Changing a minibinder against a bacterial glyoxalase family protein

The target was a bacterial glyoxalase/bleomycin resistance/extradiol dioxygenase family protein.

Target sequence: MIASLNPFLNFAGDAKAAIALYEKALGAKVEAIMPWTAEMMGGGDVPPGMTDKVMYAKLAIGNGAIELSDVPPGIEVGVGNNHQVILHIETPDKLDKIFNALGDGGEVQMPPENMFWGARYAKLVDRFGISWAFHCQLEPPPQ

Starting binder sequence: SLLDDFIKGFIELMRAFNKIIKEAREKMEAAGLSKETIDETDEAMKNVQYAVAGYIMQAFMHYYNSLQ

This is the structural model for those sequences.
Amino acid sequence: MIASLNPFLNFAGDAKAAIALYEKALGAKVEAIMPWTAEMMGGGDVPPGMTDKVMYAKLAIGNGAIELSDVPPGIEVGVGNNHQVILHIETPDKLDKIFNALGDGGEVQMPPENMFWGARYAKLVDRFGISWAFHCQLEPPPQ
Amino acid sequence: SLLDDFIKGFIELMRAFNKIIKEAREKMEAAGLSKETIDETDEAMKNVQYAVAGYIMQAFMHYYNSLQ
Repeated sequence: MIASLNPFLNFAGDAKAAIALYEKALGAKVEAIMPWTAEMMGGGDVPPGMTDKVMYAKLAIGNGAIELSDVPPGIEVGVGNNHQVILHIETPDKLDKIFNALGDGGEVQMPPENMFWGARYAKLVDRFGISWAFHCQLEPPPQ
Repeated sequence: SLLDDFIKGFIELMRAFNKIIKEAREKMEAAGLSKETIDETDEAMKNVQYAVAGYIMQAFMHYYNSLQ
């Protein structure tokens, strides 16, 4: 049995800014954060340019979580289009507010629209290159 | 606490890495290797340390989170 499923997001040094965006836009709560510091490295060198960057973080969002880190230099962080994180949101007003906040500085792929099958839907890539989809049921499904 | 004990051990492991890297650099200097060779080897050893640090932190935090 699979106990849970969490996306893990890699950043090239801007994970703290991403956490701030997700706290503001998604109501994310930081449950753990571990830094790249000289103290954590036993008084030795921190990866170049990585002082106080995020070695590991976990954010609680709704009933789920995302995990993330700033990868050390020399590991490329690519932006792909063959995956996305889907947010199931309770109301259309909340969907629109989250879409606008999360999409600040990003690229809109589908603006929020009511679909003929009874859902409000949107898609964007945030300013860190993370792909998001937004879904809200406009009326309860038949029982 | 389990997390506090892990962090303490993690830092001790990093100190052991630092000592190995420092001793290796000193031996290369004493052997008369070029500055370029010493600097390249030192950087390579530190990059291994950084990868191990990231991997161990992620692996432990996955375990720790599963207990919460």

All structures and binding outcomes here were computed, and none was measured.

Trial 1 changed the binder from L to Q at position 3, N to Q at 18, M to Y at 57 and M to F at 61; predicted affinity fell far below that of the starting design. Originally, binder L3, M57 and M61 had gathered around target M34, while binder N18 hydrogen-bonded to the target backbone. The variant could not be placed reliably on the target, so contacts offered no explanation. The starting design remained the parent, the best design so far and the basis for the next trial.

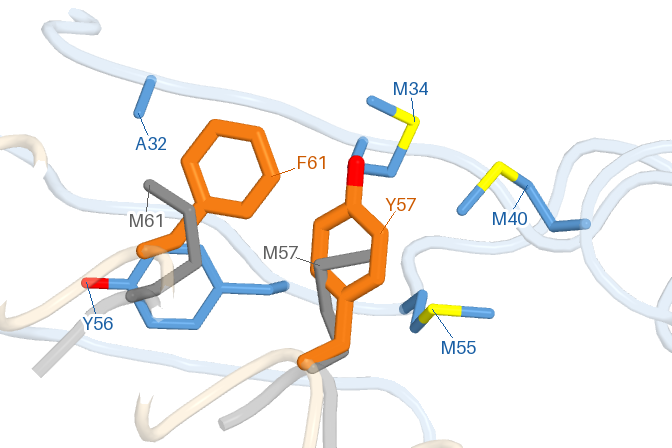
M to Y at position 57 and M to F at 61 near target M34, M55 and Y56, with old side chains gray, new ones orange and target residues blue. In every panel, a dashed line is a polar contact in that particular model; the text counts only contacts that most of the models share.

In trial 2, A to P at position 53 left predicted binding about unchanged. Proline, in the second helix, touched target W36 and M41 just as alanine had, although binder Q49 and Y50 lost contact with that methionine. Proline usually strains a helix, but it carried no clear cost here. The parent was kept.

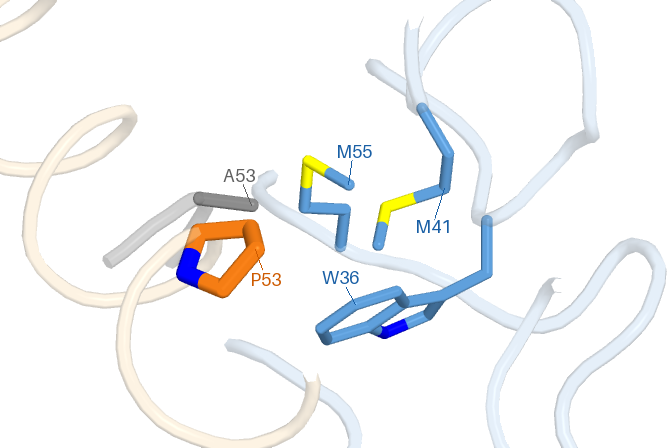
A to P at position 53, with target W36, M41 and M55.

The verdict on trial 3, H to Q at position 62, was improved predicted binding. Near the end of the second helix, histidine had rested against target F8 and hydrogen-bonded to target E67, whereas glutamine simply lay against that glutamate. These contacts did not explain the gain. The variant became the parent.

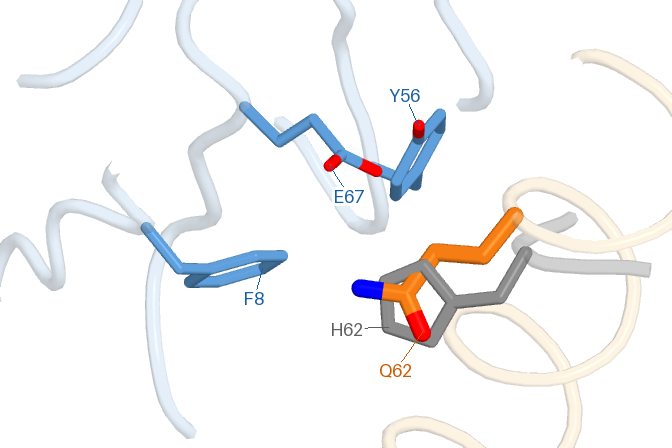
H to Q at position 62, with target F8, Y56 and E67.

When it came to I to P at position 11, in trial 4, modelled binding got worse. Isoleucine had covered target E39 and M40, but proline reached only the methionine. Contacts also fell away at binder L3, I7 and N18, suggesting that proline, which lacks a backbone amide hydrogen, had disturbed the first helix.

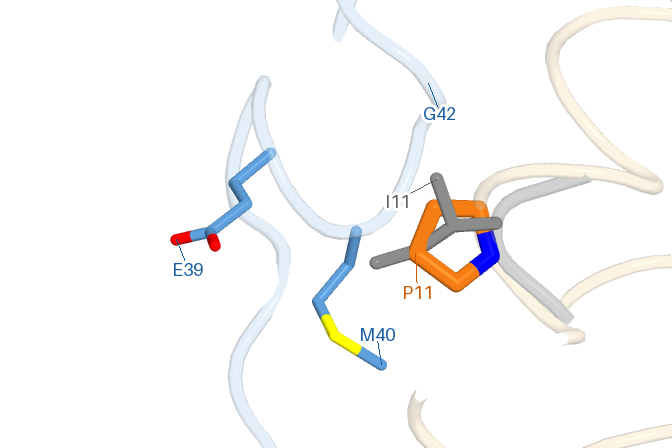
I to P at position 11, with target E39, M40 and G42.

Trial 5 introduced N to H at position 18, and the predicted effect was unfavorable. Asparagine had hydrogen-bonded to the backbone of target M41 and G42, where a helix gives way to a loop. Histidine lost those bonds and leaned on target G44. The compact amide probably suited this exposed backbone better than a ring did.

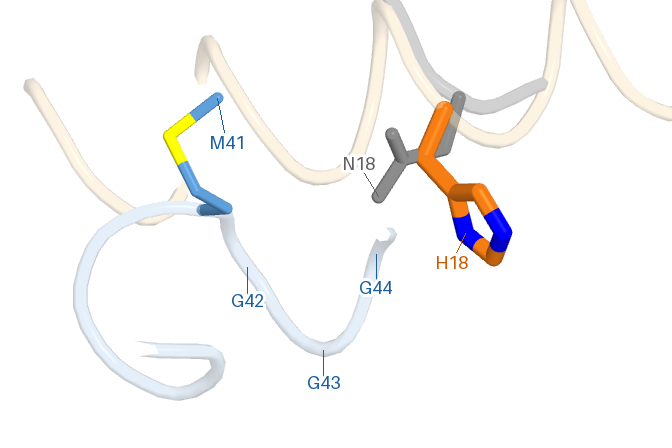
N to H at position 18, beside target M41 through G44.

The variant in trial 6 carried L to Y at position 3; computed affinity decreased relative to the parent. Leucine, at the start of the first helix, had nestled against target M34. Tyrosine only grazed that methionine, and binder M61 lost its contact with it, so the larger ring may have fitted this hydrophobic patch poorly.

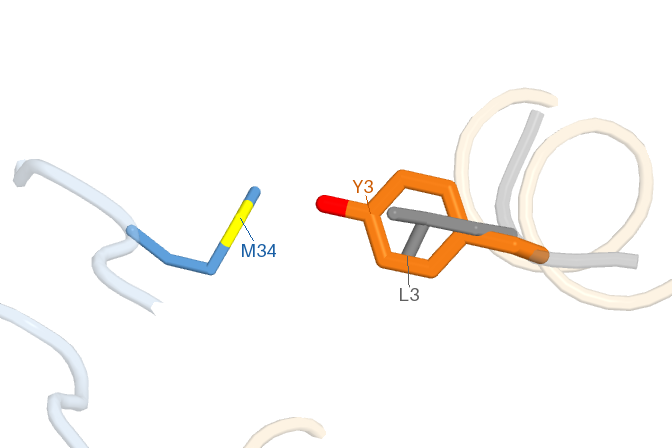
L to Y at position 3, with target M34.

In trial 7, Q to E at position 49 weakened predicted binding. Both side chains lay against target M41, so the contacts alone gave no reason. One possibility was the cost of holding a negative charge beside a nonpolar methionine.

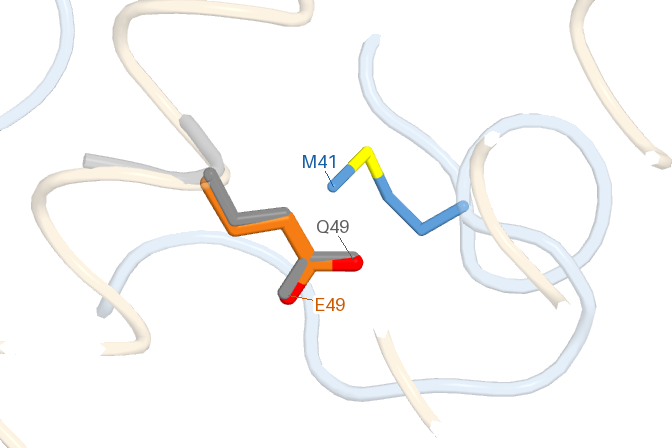
Q to E at position 49, with target M41.

Trial 8 combined Q to D at position 49, Y to F at 50, A to S at 51 and Q to R at 58, and the verdict was reduced predicted binding. The shorter aspartate nearly lost touch with target M41. Phenylalanine gave up target V46 but reached target W36, M50 and P73, serine settled against target P72, and arginine added a hydrogen bond to target S69. The acid at position 49 echoed trial 7, although its share of the loss was not isolated.

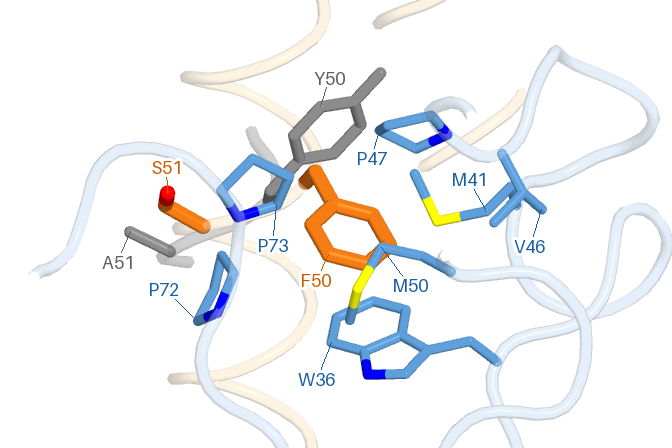
Y to F at position 50 and A to S at 51, with target W36, M41, P47 and P72.

With Y to F at position 50 alone, in trial 9, predicted binding stayed about where it was. Either ring sat among target M41, V46, P47 and P72, and phenylalanine also touched target D45. The ring therefore seemed to matter more than its hydroxyl, and this change by itself was unlikely to explain trial 8. The parent kept tyrosine.

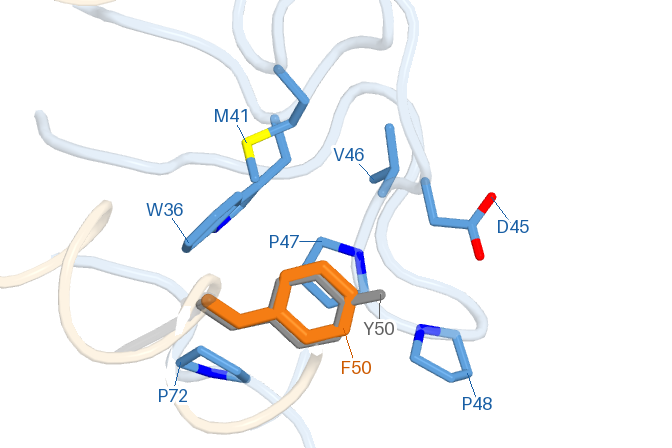
Y to F at position 50, with target M41, D45, V46, P47 and P72.

Trial 10 introduced F to M at position 10, Y to T at 50, M to W at 57 and Q to K at 58, and the predicted effect was strongly unfavorable. In the parent, binder F10 and M57 had shared target M55, and binder Y50 had lain against the target's loops. No dependable bound structure emerged for the variant. Lost aromatic packing or crowding by tryptophan was plausible, but neither could be singled out.

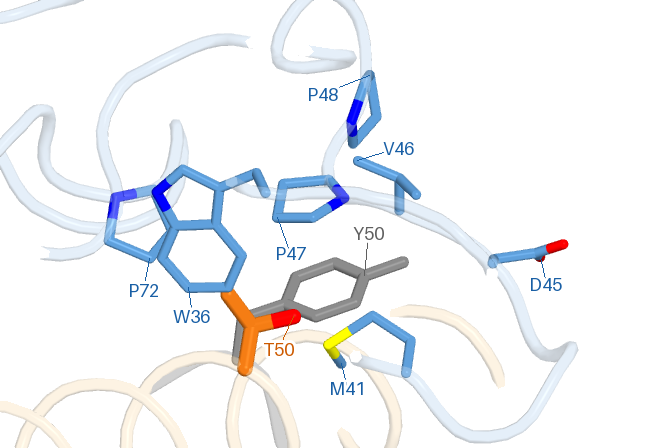
Y to T at position 50 near target M41, V46, P47 and P72, with the variant laid onto the parent's pose.

The variant in trial 11 carried F to L at position 10; predicted affinity dropped below the parent's. Phenylalanine had spanned target M40 and M55, whereas leucine reached only the former, and binder A53 lost contact with target W36. Methionines pack well against aromatic faces, and leucine was probably too small to bridge them.

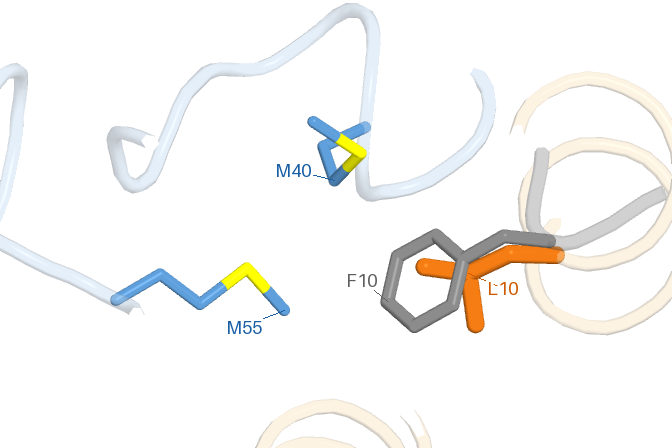
F to L at position 10, with target M40 and M55.

In trial 12, I to V at position 7, M to I at 14, R to Y at 15 and N to T at 18 greatly weakened predicted binding. Threonine kept the backbone hydrogen bond to target M41 but lost the one to target G42. The other positions held their partners, so contacts hardly accounted for so large a drop. Adding several beta-branched residues, which favor helices less, may have unsettled the first helix.

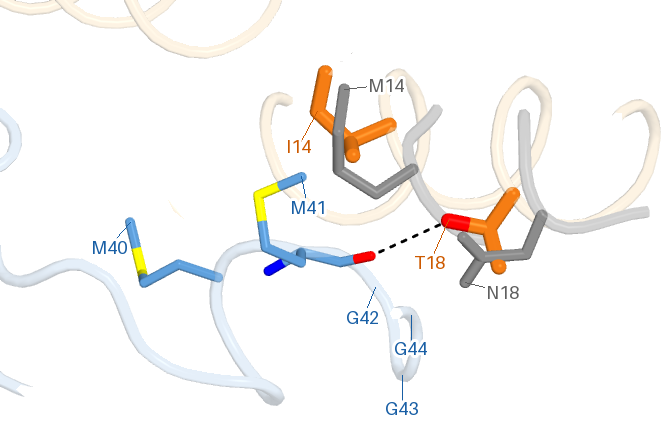
N to T at position 18 and M to I at 14, beside target M40 through G44.

Trial 13 combined D to E at position 5, A to L at 51, G to W at 54 and Q to K at 58, and the verdict was improved predicted binding. Glycine had scarcely reached target W36. Tryptophan lay against target W36, S69, V71, P72 and I75 and hydrogen-bonded to the serine, apparently filling a vacant, mostly nonpolar space. Leucine made firmer contact with target I75, lysine touched target F8 as glutamine had, and position 5 still had no lasting partner. Tryptophan was the likeliest contributor, though it was never tested alone. All four changes passed into the new parent.

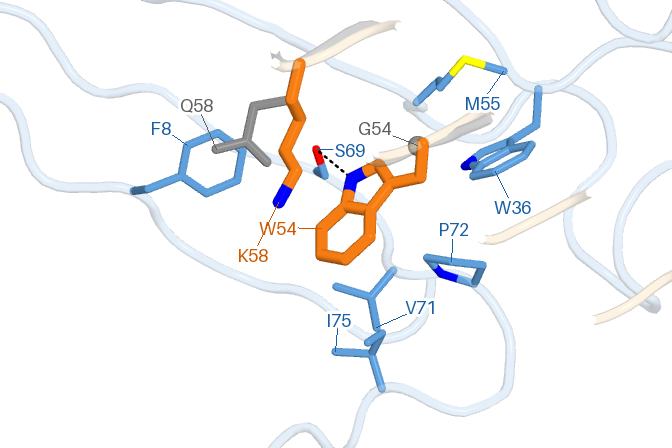
G to W at position 54 and Q to K at 58, with target F8, W36, S69, V71, P72 and I75.

As for I to V at position 7, in trial 14, modelled binding stayed roughly level. The shorter valine kept target M40 but no longer reached target M34, suggesting that this particular contact was dispensable. The parent kept isoleucine.

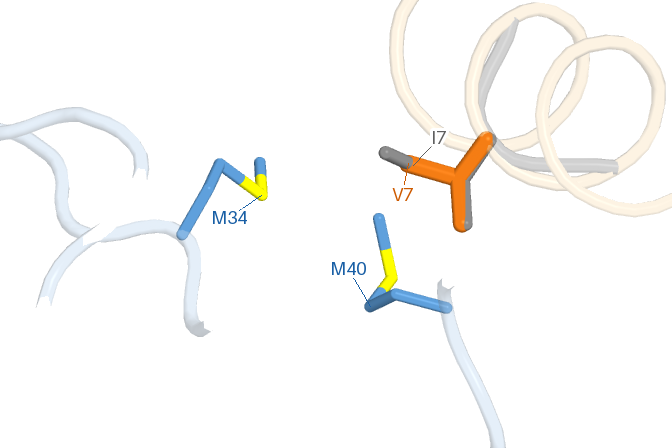
I to V at position 7, with target M34 and M40.

Trial 15 introduced L to M at position 51, and the predicted effect was about neutral. Leucine had touched target I75, and methionine extended to target P72 and G74 as well. Wider contact along this loop brought no clear benefit, so leucine stayed.

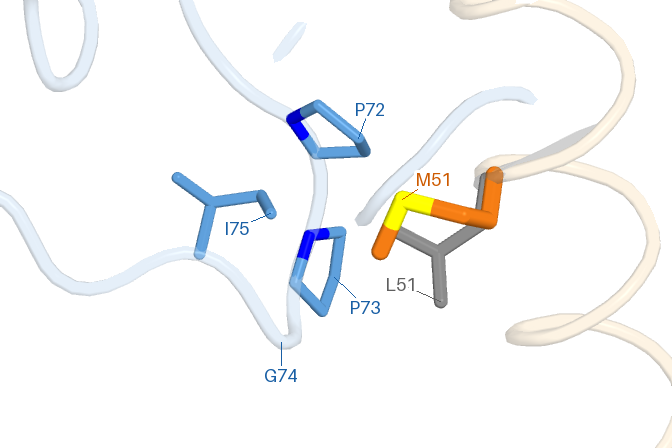
L to M at position 51, with target P72, G74 and I75.

The variant in trial 16 carried M to E at position 57; computed affinity fell sharply relative to the parent. Methionine had sat against target M34 and M55. Glutamate kept only the latter, and binder L3 and I7 lost their methionine contacts too. Burying a charge in this greasy cluster was probably costly and may have loosened the neighboring packing.

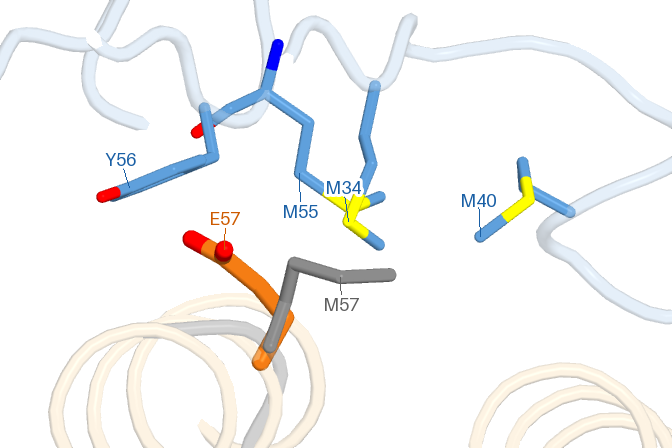
M to E at position 57, with target M34, M40, M55 and Y56.

In trial 17, F to I at position 10, R to I at 15, A to V at 53 and M to F at 61 left predicted binding essentially unchanged. Binder I10 lost target M55 and only brushed target M40, while position 15 stayed on target G42. Valine added target W36 and M55, and phenylalanine added target A32. Gains on the second helix may have offset the loss on the first. None of these changes was kept.

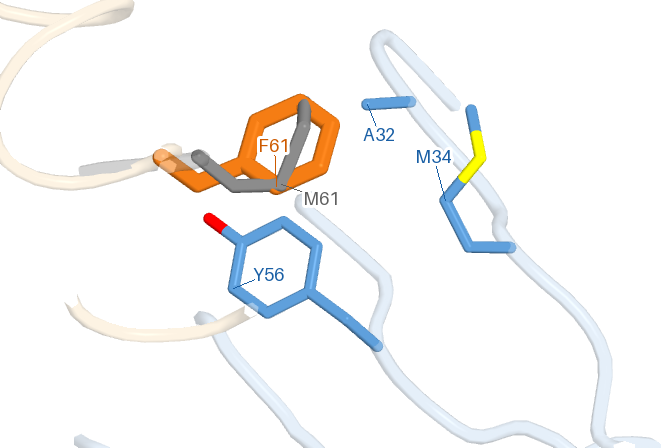
M to F at position 61, with target A32, M34 and Y56.

The verdict on trial 18, Y to F at position 55, was improved predicted binding. Tyrosine had only skimmed target I75, and phenylalanine made no persistent contact with the target, so the interface did not explain why removing the hydroxyl helped. This variant became the parent.

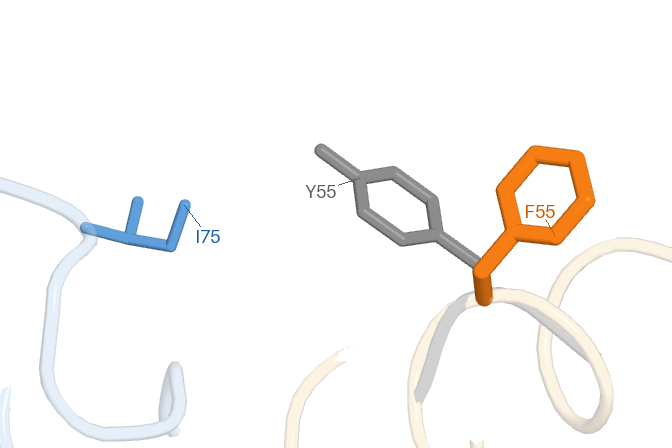
Y to F at position 55, with target I75.

When trial 19 brought I to L at position 11, N to Y at 18, N to I at 47 and W to Q at 54, predicted binding got much worse. Leucine lost target E39, tyrosine gave up the backbone hydrogen bonds to target M41 and G42, and position 47 remained marginal. Glutamine hydrogen-bonded to target S69 and the backbone of target M55 and D70, but no longer reached target V71, P72 or I75. The new polar bonds apparently could not repay the combined losses.

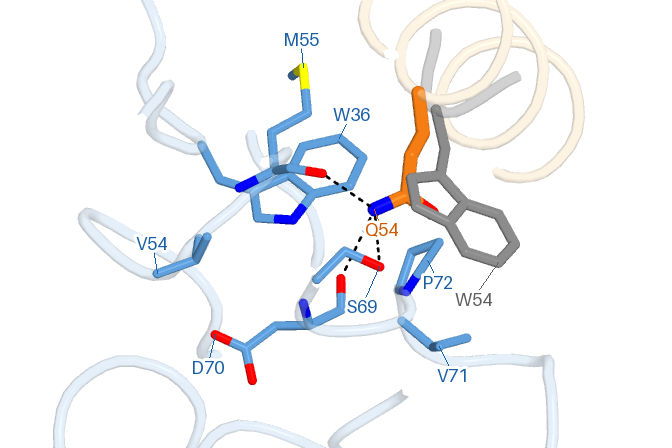
W to Q at position 54, with target W36, M55, S69, D70, V71 and P72.

The best design overall came from trial 18 and was predicted to bind far better than the start. It carried D to E at position 5, A to L at 51, G to W at 54, Y to F at 55, Q to K at 58 and H to Q at 62.

Final binder sequence: SLLDEFIKGFIELMRAFNKIIKEAREKMEAAGLSKETIDETDEAMKNVQYLVAWFIMKAFMQYYNSLQ

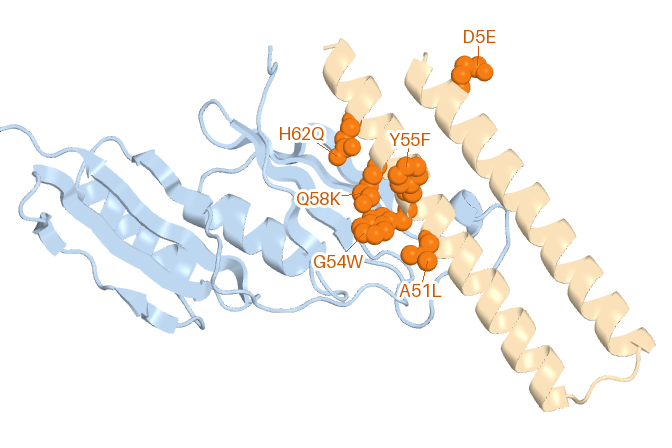
The whole final complex, with the target pale blue, the binder pale orange and side chains that differ from the start as orange spheres.

The predictions favored a hydrophobic binder face over the target's methionines, M34, M40, M41 and M55. Binder L3, I7, F10, I11 and M14 supplied it from the first helix, and A53, M57 and M61 from the second. Toward the target's loops, they favored an aromatic ring at binder position 50, leucine or methionine at 51 and, judging from combined changes, tryptophan at 54. Among polar residues, they favored asparagine at 18 to meet the target backbone and neutral glutamine at 49. Binder K46 formed a salt bridge with target D45, and binder N65 hydrogen-bonded to target Y56, but neither was varied. Glutamine at 62 and phenylalanine at 55 were preferred for reasons the contacts did not reveal.

The predictions disfavored acidic side chains at binder positions 49 and especially 57, proline at 11, tyrosine at 3, rings at 18, and a smaller side chain at 10 without added packing nearby.